Side-chain swaps in a minibinder against a bacterial DUF4136 domain-containing protein

The surface that the binder covered on its target, a bacterial DUF4136 domain-containing protein, consisted of a set of β-strands bordered by loops and helical segments. It offered a mixture of aliphatic, aromatic, polar and charged side chains, which the 74-residue minibinder met with two helices and the loop between them. Nothing here was measured experimentally: structures and binding effects alike are computational predictions.

Target sequence: MADDFACTLLTAEETQAVQGEPFKSAKPSQKITGDLMVSQCYFELPTTVNSIVLTVTRKGEGGRDPSQSWRDIFHREESGRKKEEKEEKEPLKIEGIGDEAFWTGTRVGGALYVLKGNSYIRISVGGAGDQTQKIEKSKALAESVLKRL

Starting binder sequence: SREELRRLLRRVERILGGMQYMEANFDAELQFMRAFPSSYTRAVVRALERAMRELDEAQEAFYRLYFAVKRELQ

In the starting model, the binder's first helix ran from target V49 across the strands to target I73 and R64. Its second helix lay against the target loops bearing R107, V108, G127 and A128. Each round was built on, and compared with, the best design up to that point, called the current lead.

1. E57D, applied to the binder's second helix, yielded a design predicted to bind about as well as the starting one. The glutamate had rested against target R107, and the shorter aspartate formed a salt bridge with the same arginine. Either acid appeared to suit this positively charged loop, and the starting design remained the current lead.

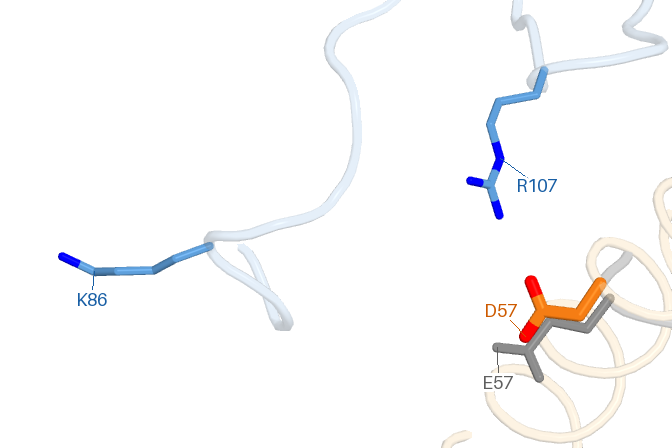
Binder swap E57D beside target K86 and R107, with the old side chain in gray, the new one in orange and target residues in blue. Only one of the repeated predictions is pictured each time, with dashes for its possible hydrogen bonds; the text follows the consensus of the predictions, so the two can differ.

2. The next swap was R34K, in the first helix. Relative to the current lead, predicted affinity was raised, and the lysine was carried forward. The arginine had only grazed target D72 and R76, and the lysine was just as marginal against R76 and R81. Elsewhere, binder R14 came to lie against target T48, and binder D56 gained a salt bridge to target R107. The benefit may have been indirect, since the contacts at position 34 did not explain it.

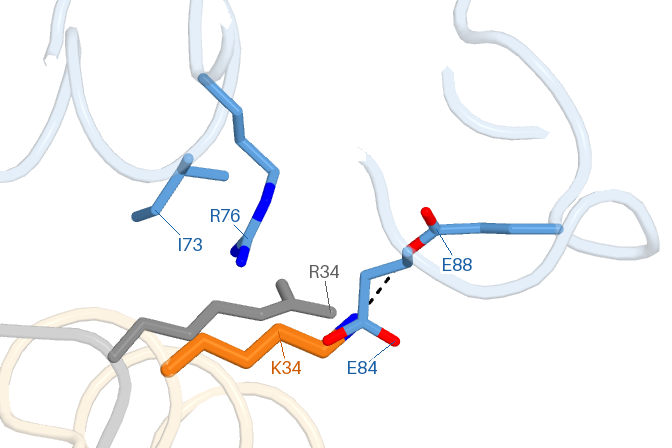
Binder swap R34K with target I73, R76, E84 and E88.

3. When A24Y was engineered into the first helix, the binder became a far looser partner in the prediction, and the swap was discarded. The alanine had sat against V53 on a target strand, whereas the tyrosine variant could not be placed on the target with any confidence. The likely explanation was steric: where a helix lies close over a sheet, a space that takes a methyl group may have no room for an aromatic ring.

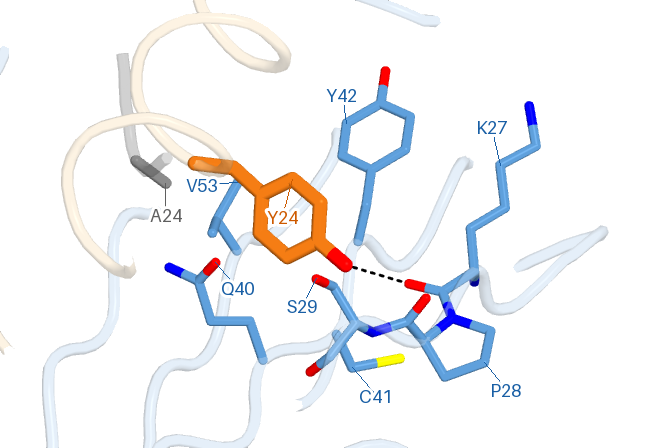
Binder swap A24Y with target residues including S29, Q40, Y42 and V53.

4. D27E, also in the first helix, gave computed binding equivalent to that of the current lead and was not kept. The aspartate had hydrogen-bonded to target Y113 and formed a salt bridge with target R122. The glutamate retained the hydrogen bond and still leaned on R122, although the salt bridge lapsed, as did the contact of binder R14 with target T48. The site seemed to tolerate the longer acid without profiting from it.

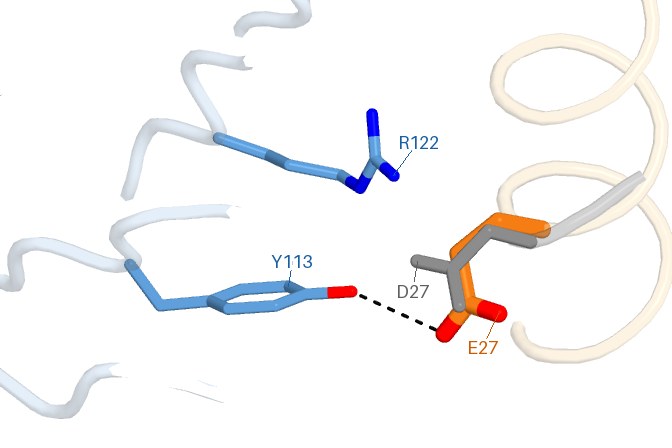
Binder swap D27E with target Y113 and R122.

5. With F36D, in the loop between the helices, predicted affinity was lowered, so the phenylalanine stayed. Its ring had lain against target D35, L36 and R64, while the aspartate found no lasting contact. Among other shifts, binder D56 lost its packing and backbone hydrogen bond with target R107. The swap probably gave up useful nonpolar surface, and a negative charge near target D35 may have added to the cost.

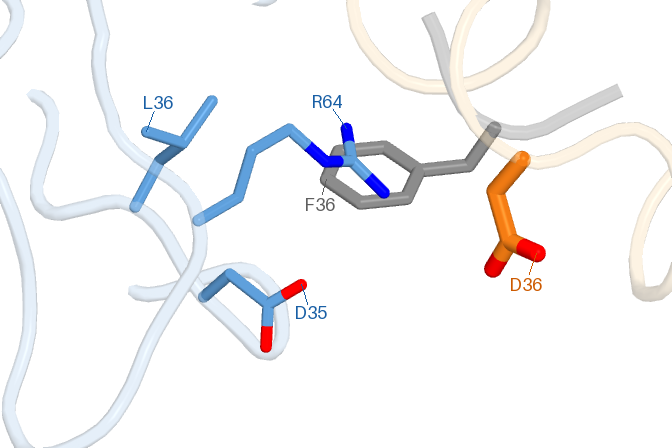
Binder swap F36D with target D35, L36 and R64.

6. When F36W was introduced at the same position, the modelled binder was an essentially unchanged partner, and the current lead stood. The tryptophan covered target D35, L36 and R64 just as the phenylalanine had, and only the distant contact between binder R14 and target T48 was lost. Read alongside round 5, this suggested that the site welcomed an aromatic face but gained nothing from a larger one.

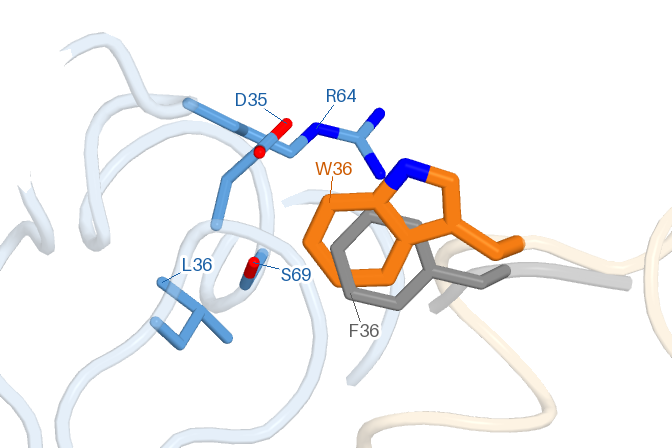
Binder swap F36W with target D35, L36, R64 and S69.

7. F67L, applied near the end of the second helix, yielded a binder predicted to be looser and was set aside. The phenylalanine had reached target A128, but the leucine made no stable contact. One turn away, binder Y63 also lost its packing and backbone hydrogen bond with target G127. Hydrophobicity alone was apparently insufficient, and the reach of the ring may have helped seat this end of the helix on the target loop.

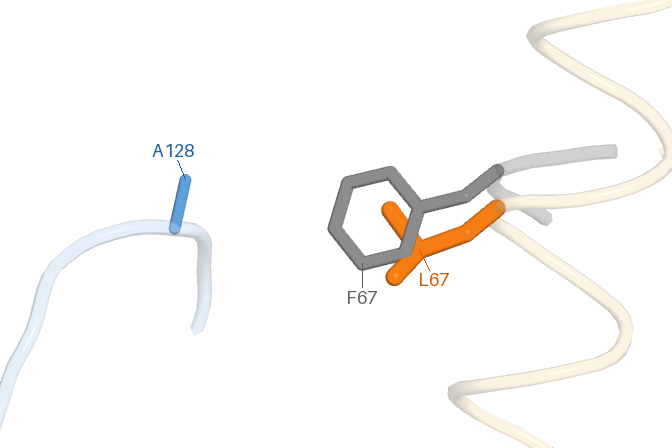
Binder swap F67L with target A128.

8. Q20N shortened a side chain in the first helix. Computed affinity rose, and the variant became the current lead. The glutamine had touched target V53 and hydrogen-bonded to the backbones of S51 and S124 and to the S124 side chain. The asparagine kept most of this network, and binder E13 gained a backbone-to-backbone hydrogen bond with target V49. The shorter amide plausibly let the helix settle closer, outweighing the loss of the hydrogen bond from binder N25 to target Q40 and of some contact between binder D56 and target R107.

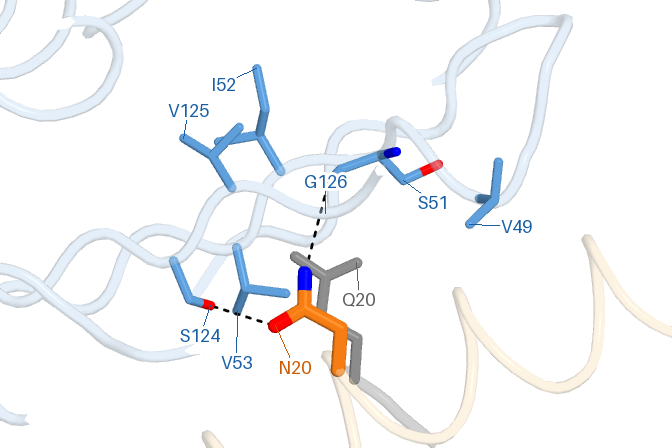
Binder swap Q20N with target residues including V49, S51, V53 and S124.

9. With Y21H built into the first helix, the binder was predicted to be much the same partner as before, and the tyrosine was retained. Both rings rested on target Y42 and V53, which may explain why the smaller one served about equally well. Neighbouring binder N20 lost its hydrogen bond to the backbone of target S51, with no evident net penalty.

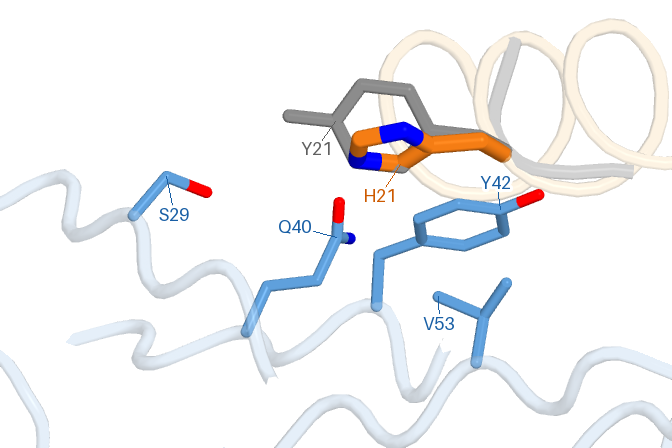
Binder swap Y21H with target S29, Q40, Y42 and V53.

10. F32Q, toward the end of the first helix, yielded modelled binding on a par with the current lead and was not adopted. The phenylalanine had packed against target L36 and V38. The glutamine instead touched and hydrogen-bonded to target T33, while binder D27 gained packing against target Y113. A polar contact seemed to have replaced a hydrophobic one at roughly equal value.

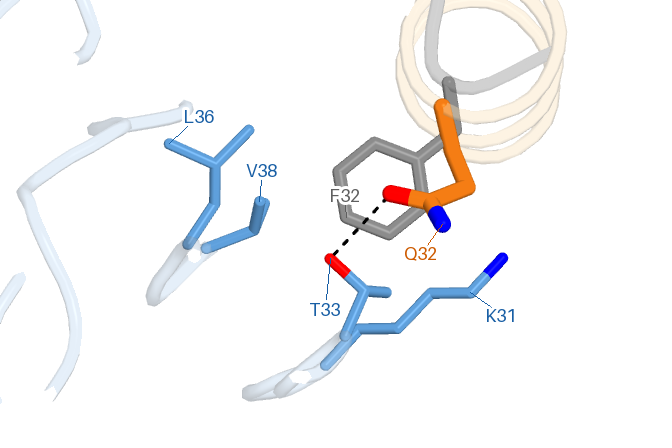
Binder swap F32Q with target K31, T33, L36 and V38.

11. K34R restored the starting residue at this position. Predicted affinity was neither raised nor lowered, so the lysine remained. It had been sitting near the like charge of target R76, and the arginine held no consistent contact. The advantage of lysine in round 2 therefore did not reappear in this background, which argued against any specific interaction favoring it.

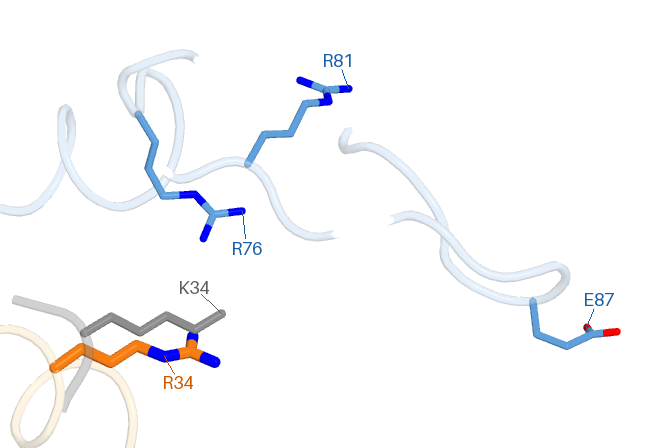
Binder swap K34R with target R76, R81 and E87.

12. When Q31D was engineered into the first helix, the binder became a tighter predicted partner and took over as the current lead. The glutamine had lain against target I73 alone. The aspartate kept that contact and added packing and a hydrogen bond with target Y113, to which binder D27 ceased to hydrogen-bond. Binder K34 and A35 came against target I73 and S69, respectively, and binder N25 recovered its bond to target Q40. A short hydrogen-bond acceptor may have drawn this end of the helix inward.

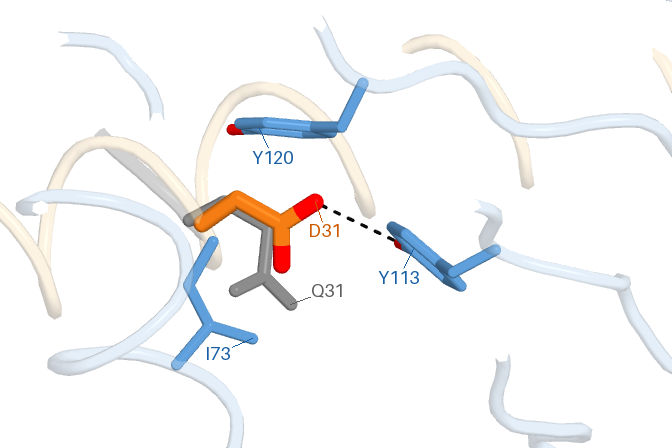
Binder swap Q31D with target I73, Y113 and Y120.

13. D31Q and F67A, applied together, yielded a looser binder in the prediction, and neither was kept. The glutamine hydrogen-bonded to target Y120 in place of Y113, and binder K34 and A35 lost their recent packing. In the second helix, the alanine fell short of target A128. Round 12 had already favored aspartate over glutamine, and round 7 made a cost at position 67 plausible, but the share due to F67A was not isolated.

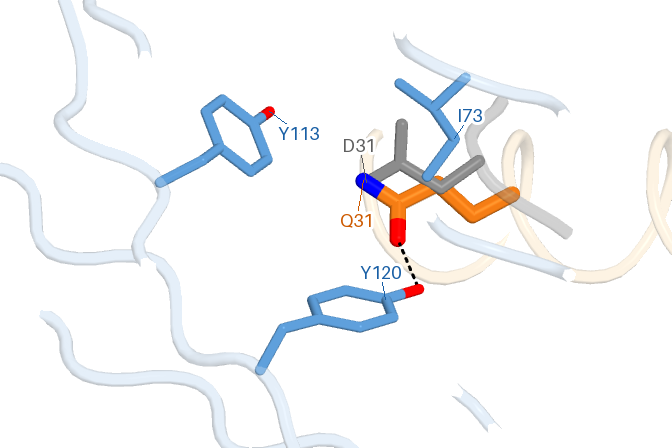
Binder swap D31Q with target I73, Y113 and Y120.

14. D31L was then tried alone. Relative to the current lead, computed affinity was lowered, and the aspartate stayed. The leucine packed against target I73 and Y120 but could not hydrogen-bond to Y113, which paired with binder D27 again. Binder K34 and A35 once more lost touch with target I73 and S69. Despite its hydrophobic neighbours, this position appeared to prefer a compact carboxylate to either a longer amide or a nonpolar branch.

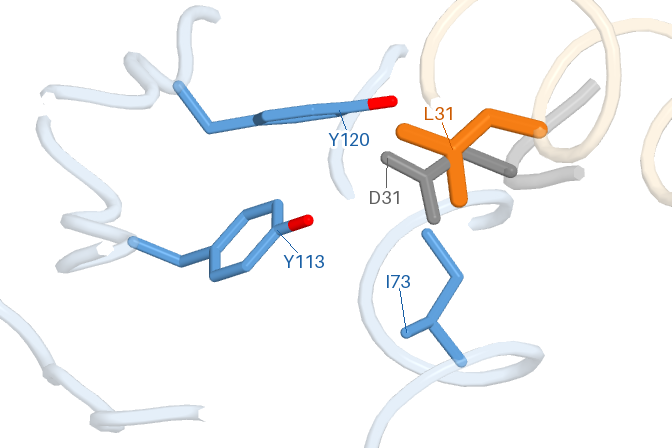
Binder swap D31L with target I73, Y113 and Y120.

15. When G17L was introduced into the first helix, the modelled binder was a far looser partner, and the glycine was retained. It had made only glancing contact with target Y42, T48 and V49. The leucine reached T48, but binder E13 lost both its packing and its backbone hydrogen bond with target V49, and binder N20 lost its bond to the backbone of target S51. The added bulk probably propped the helix away from the surface.

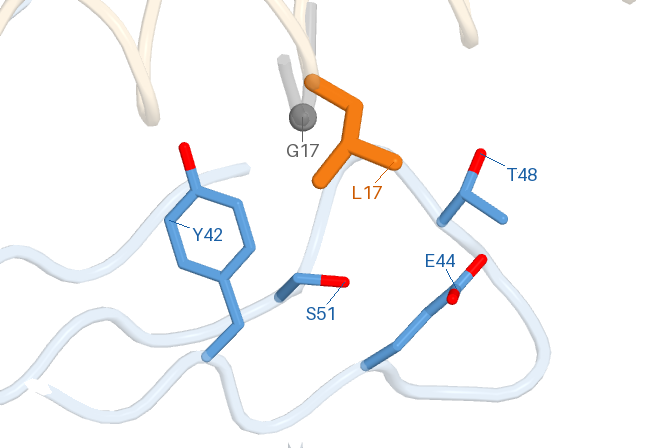
Binder swap G17L with target Y42, E44, T48 and S51.

16. Y21N and A35I, applied together in the first helix, yielded a binder predicted to be tighter, and both were kept. Where the tyrosine had rested on target Y42 and V53, the asparagine stayed against Y42 and hydrogen-bonded to S29 and Q40. The alanine had touched target S69 and bonded through its backbone to target R64, whereas the isoleucine nestled among L36, R64, S69 and I73. Binder N25 and F32 gained packing, while binder N20 lost a hydrogen bond to the target S124 backbone and binder K34 left target I73. Better polar pairing and fuller packing could each have helped, but neither swap was tested alone.

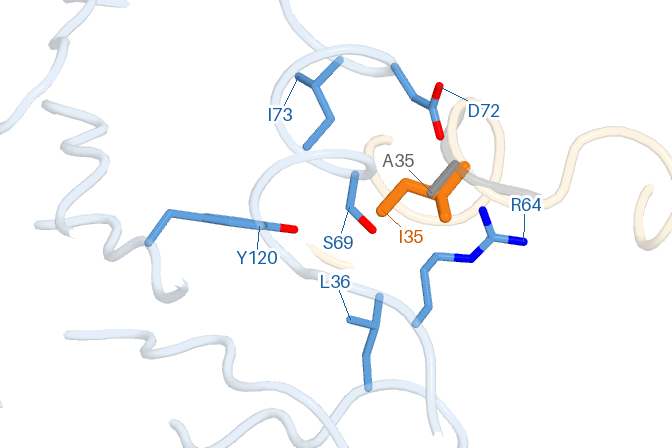
Binder swap A35I with target residues including L36, R64, S69 and I73.

The best design overall was that of round 16, which carried Q20N, Y21N, Q31D, R34K and A35I. It was predicted to bind far better than the starting design, and its interface was modelled with confidence.

Final binder sequence: SREELRRLLRRVERILGGMNNMEANFDAELDFMKIFPSSYTRAVVRALERAMRELDEAQEAFYRLYFAVKRELQ

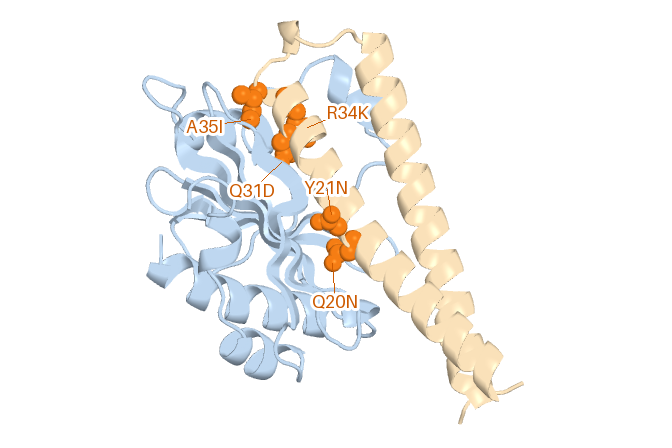
The whole final complex, with the target in pale blue, the binder in pale orange and the side chains that differ from the start as orange spheres.

Taken together, the predictions favored a first helix that lay close to the target strands and read them with short polar side chains. Binder N20 addressed target S51 and S124, binder D31 engaged target Y113, and either acid at position 27 suited target R122. Binder G17 and A24 appeared to supply the necessary clearance. Asparagine at 21, facing target S29 and Q40, and isoleucine at 35, lodged between target L36 and I73, were favored as a pair.

Around this core, the predictions favored an aromatic ring at binder position 36, against target L36 and R64, and phenylalanine at 67, reaching target A128. In the final model, binder D56, E57 and E60 surrounded target R107 with negative charge, and binder E13, L16, Y63 and Y66 enclosed target V49, although of these positions only 57 was varied. Position 32 accepted glutamine as well as phenylalanine, and position 34 showed no consistent preference between lysine and arginine. The changes most strongly disfavored were bulky side chains at binder positions 17 and 24, followed by an acid at 36, a smaller aliphatic residue at 67, and leucine or glutamine in place of the aspartate at 31.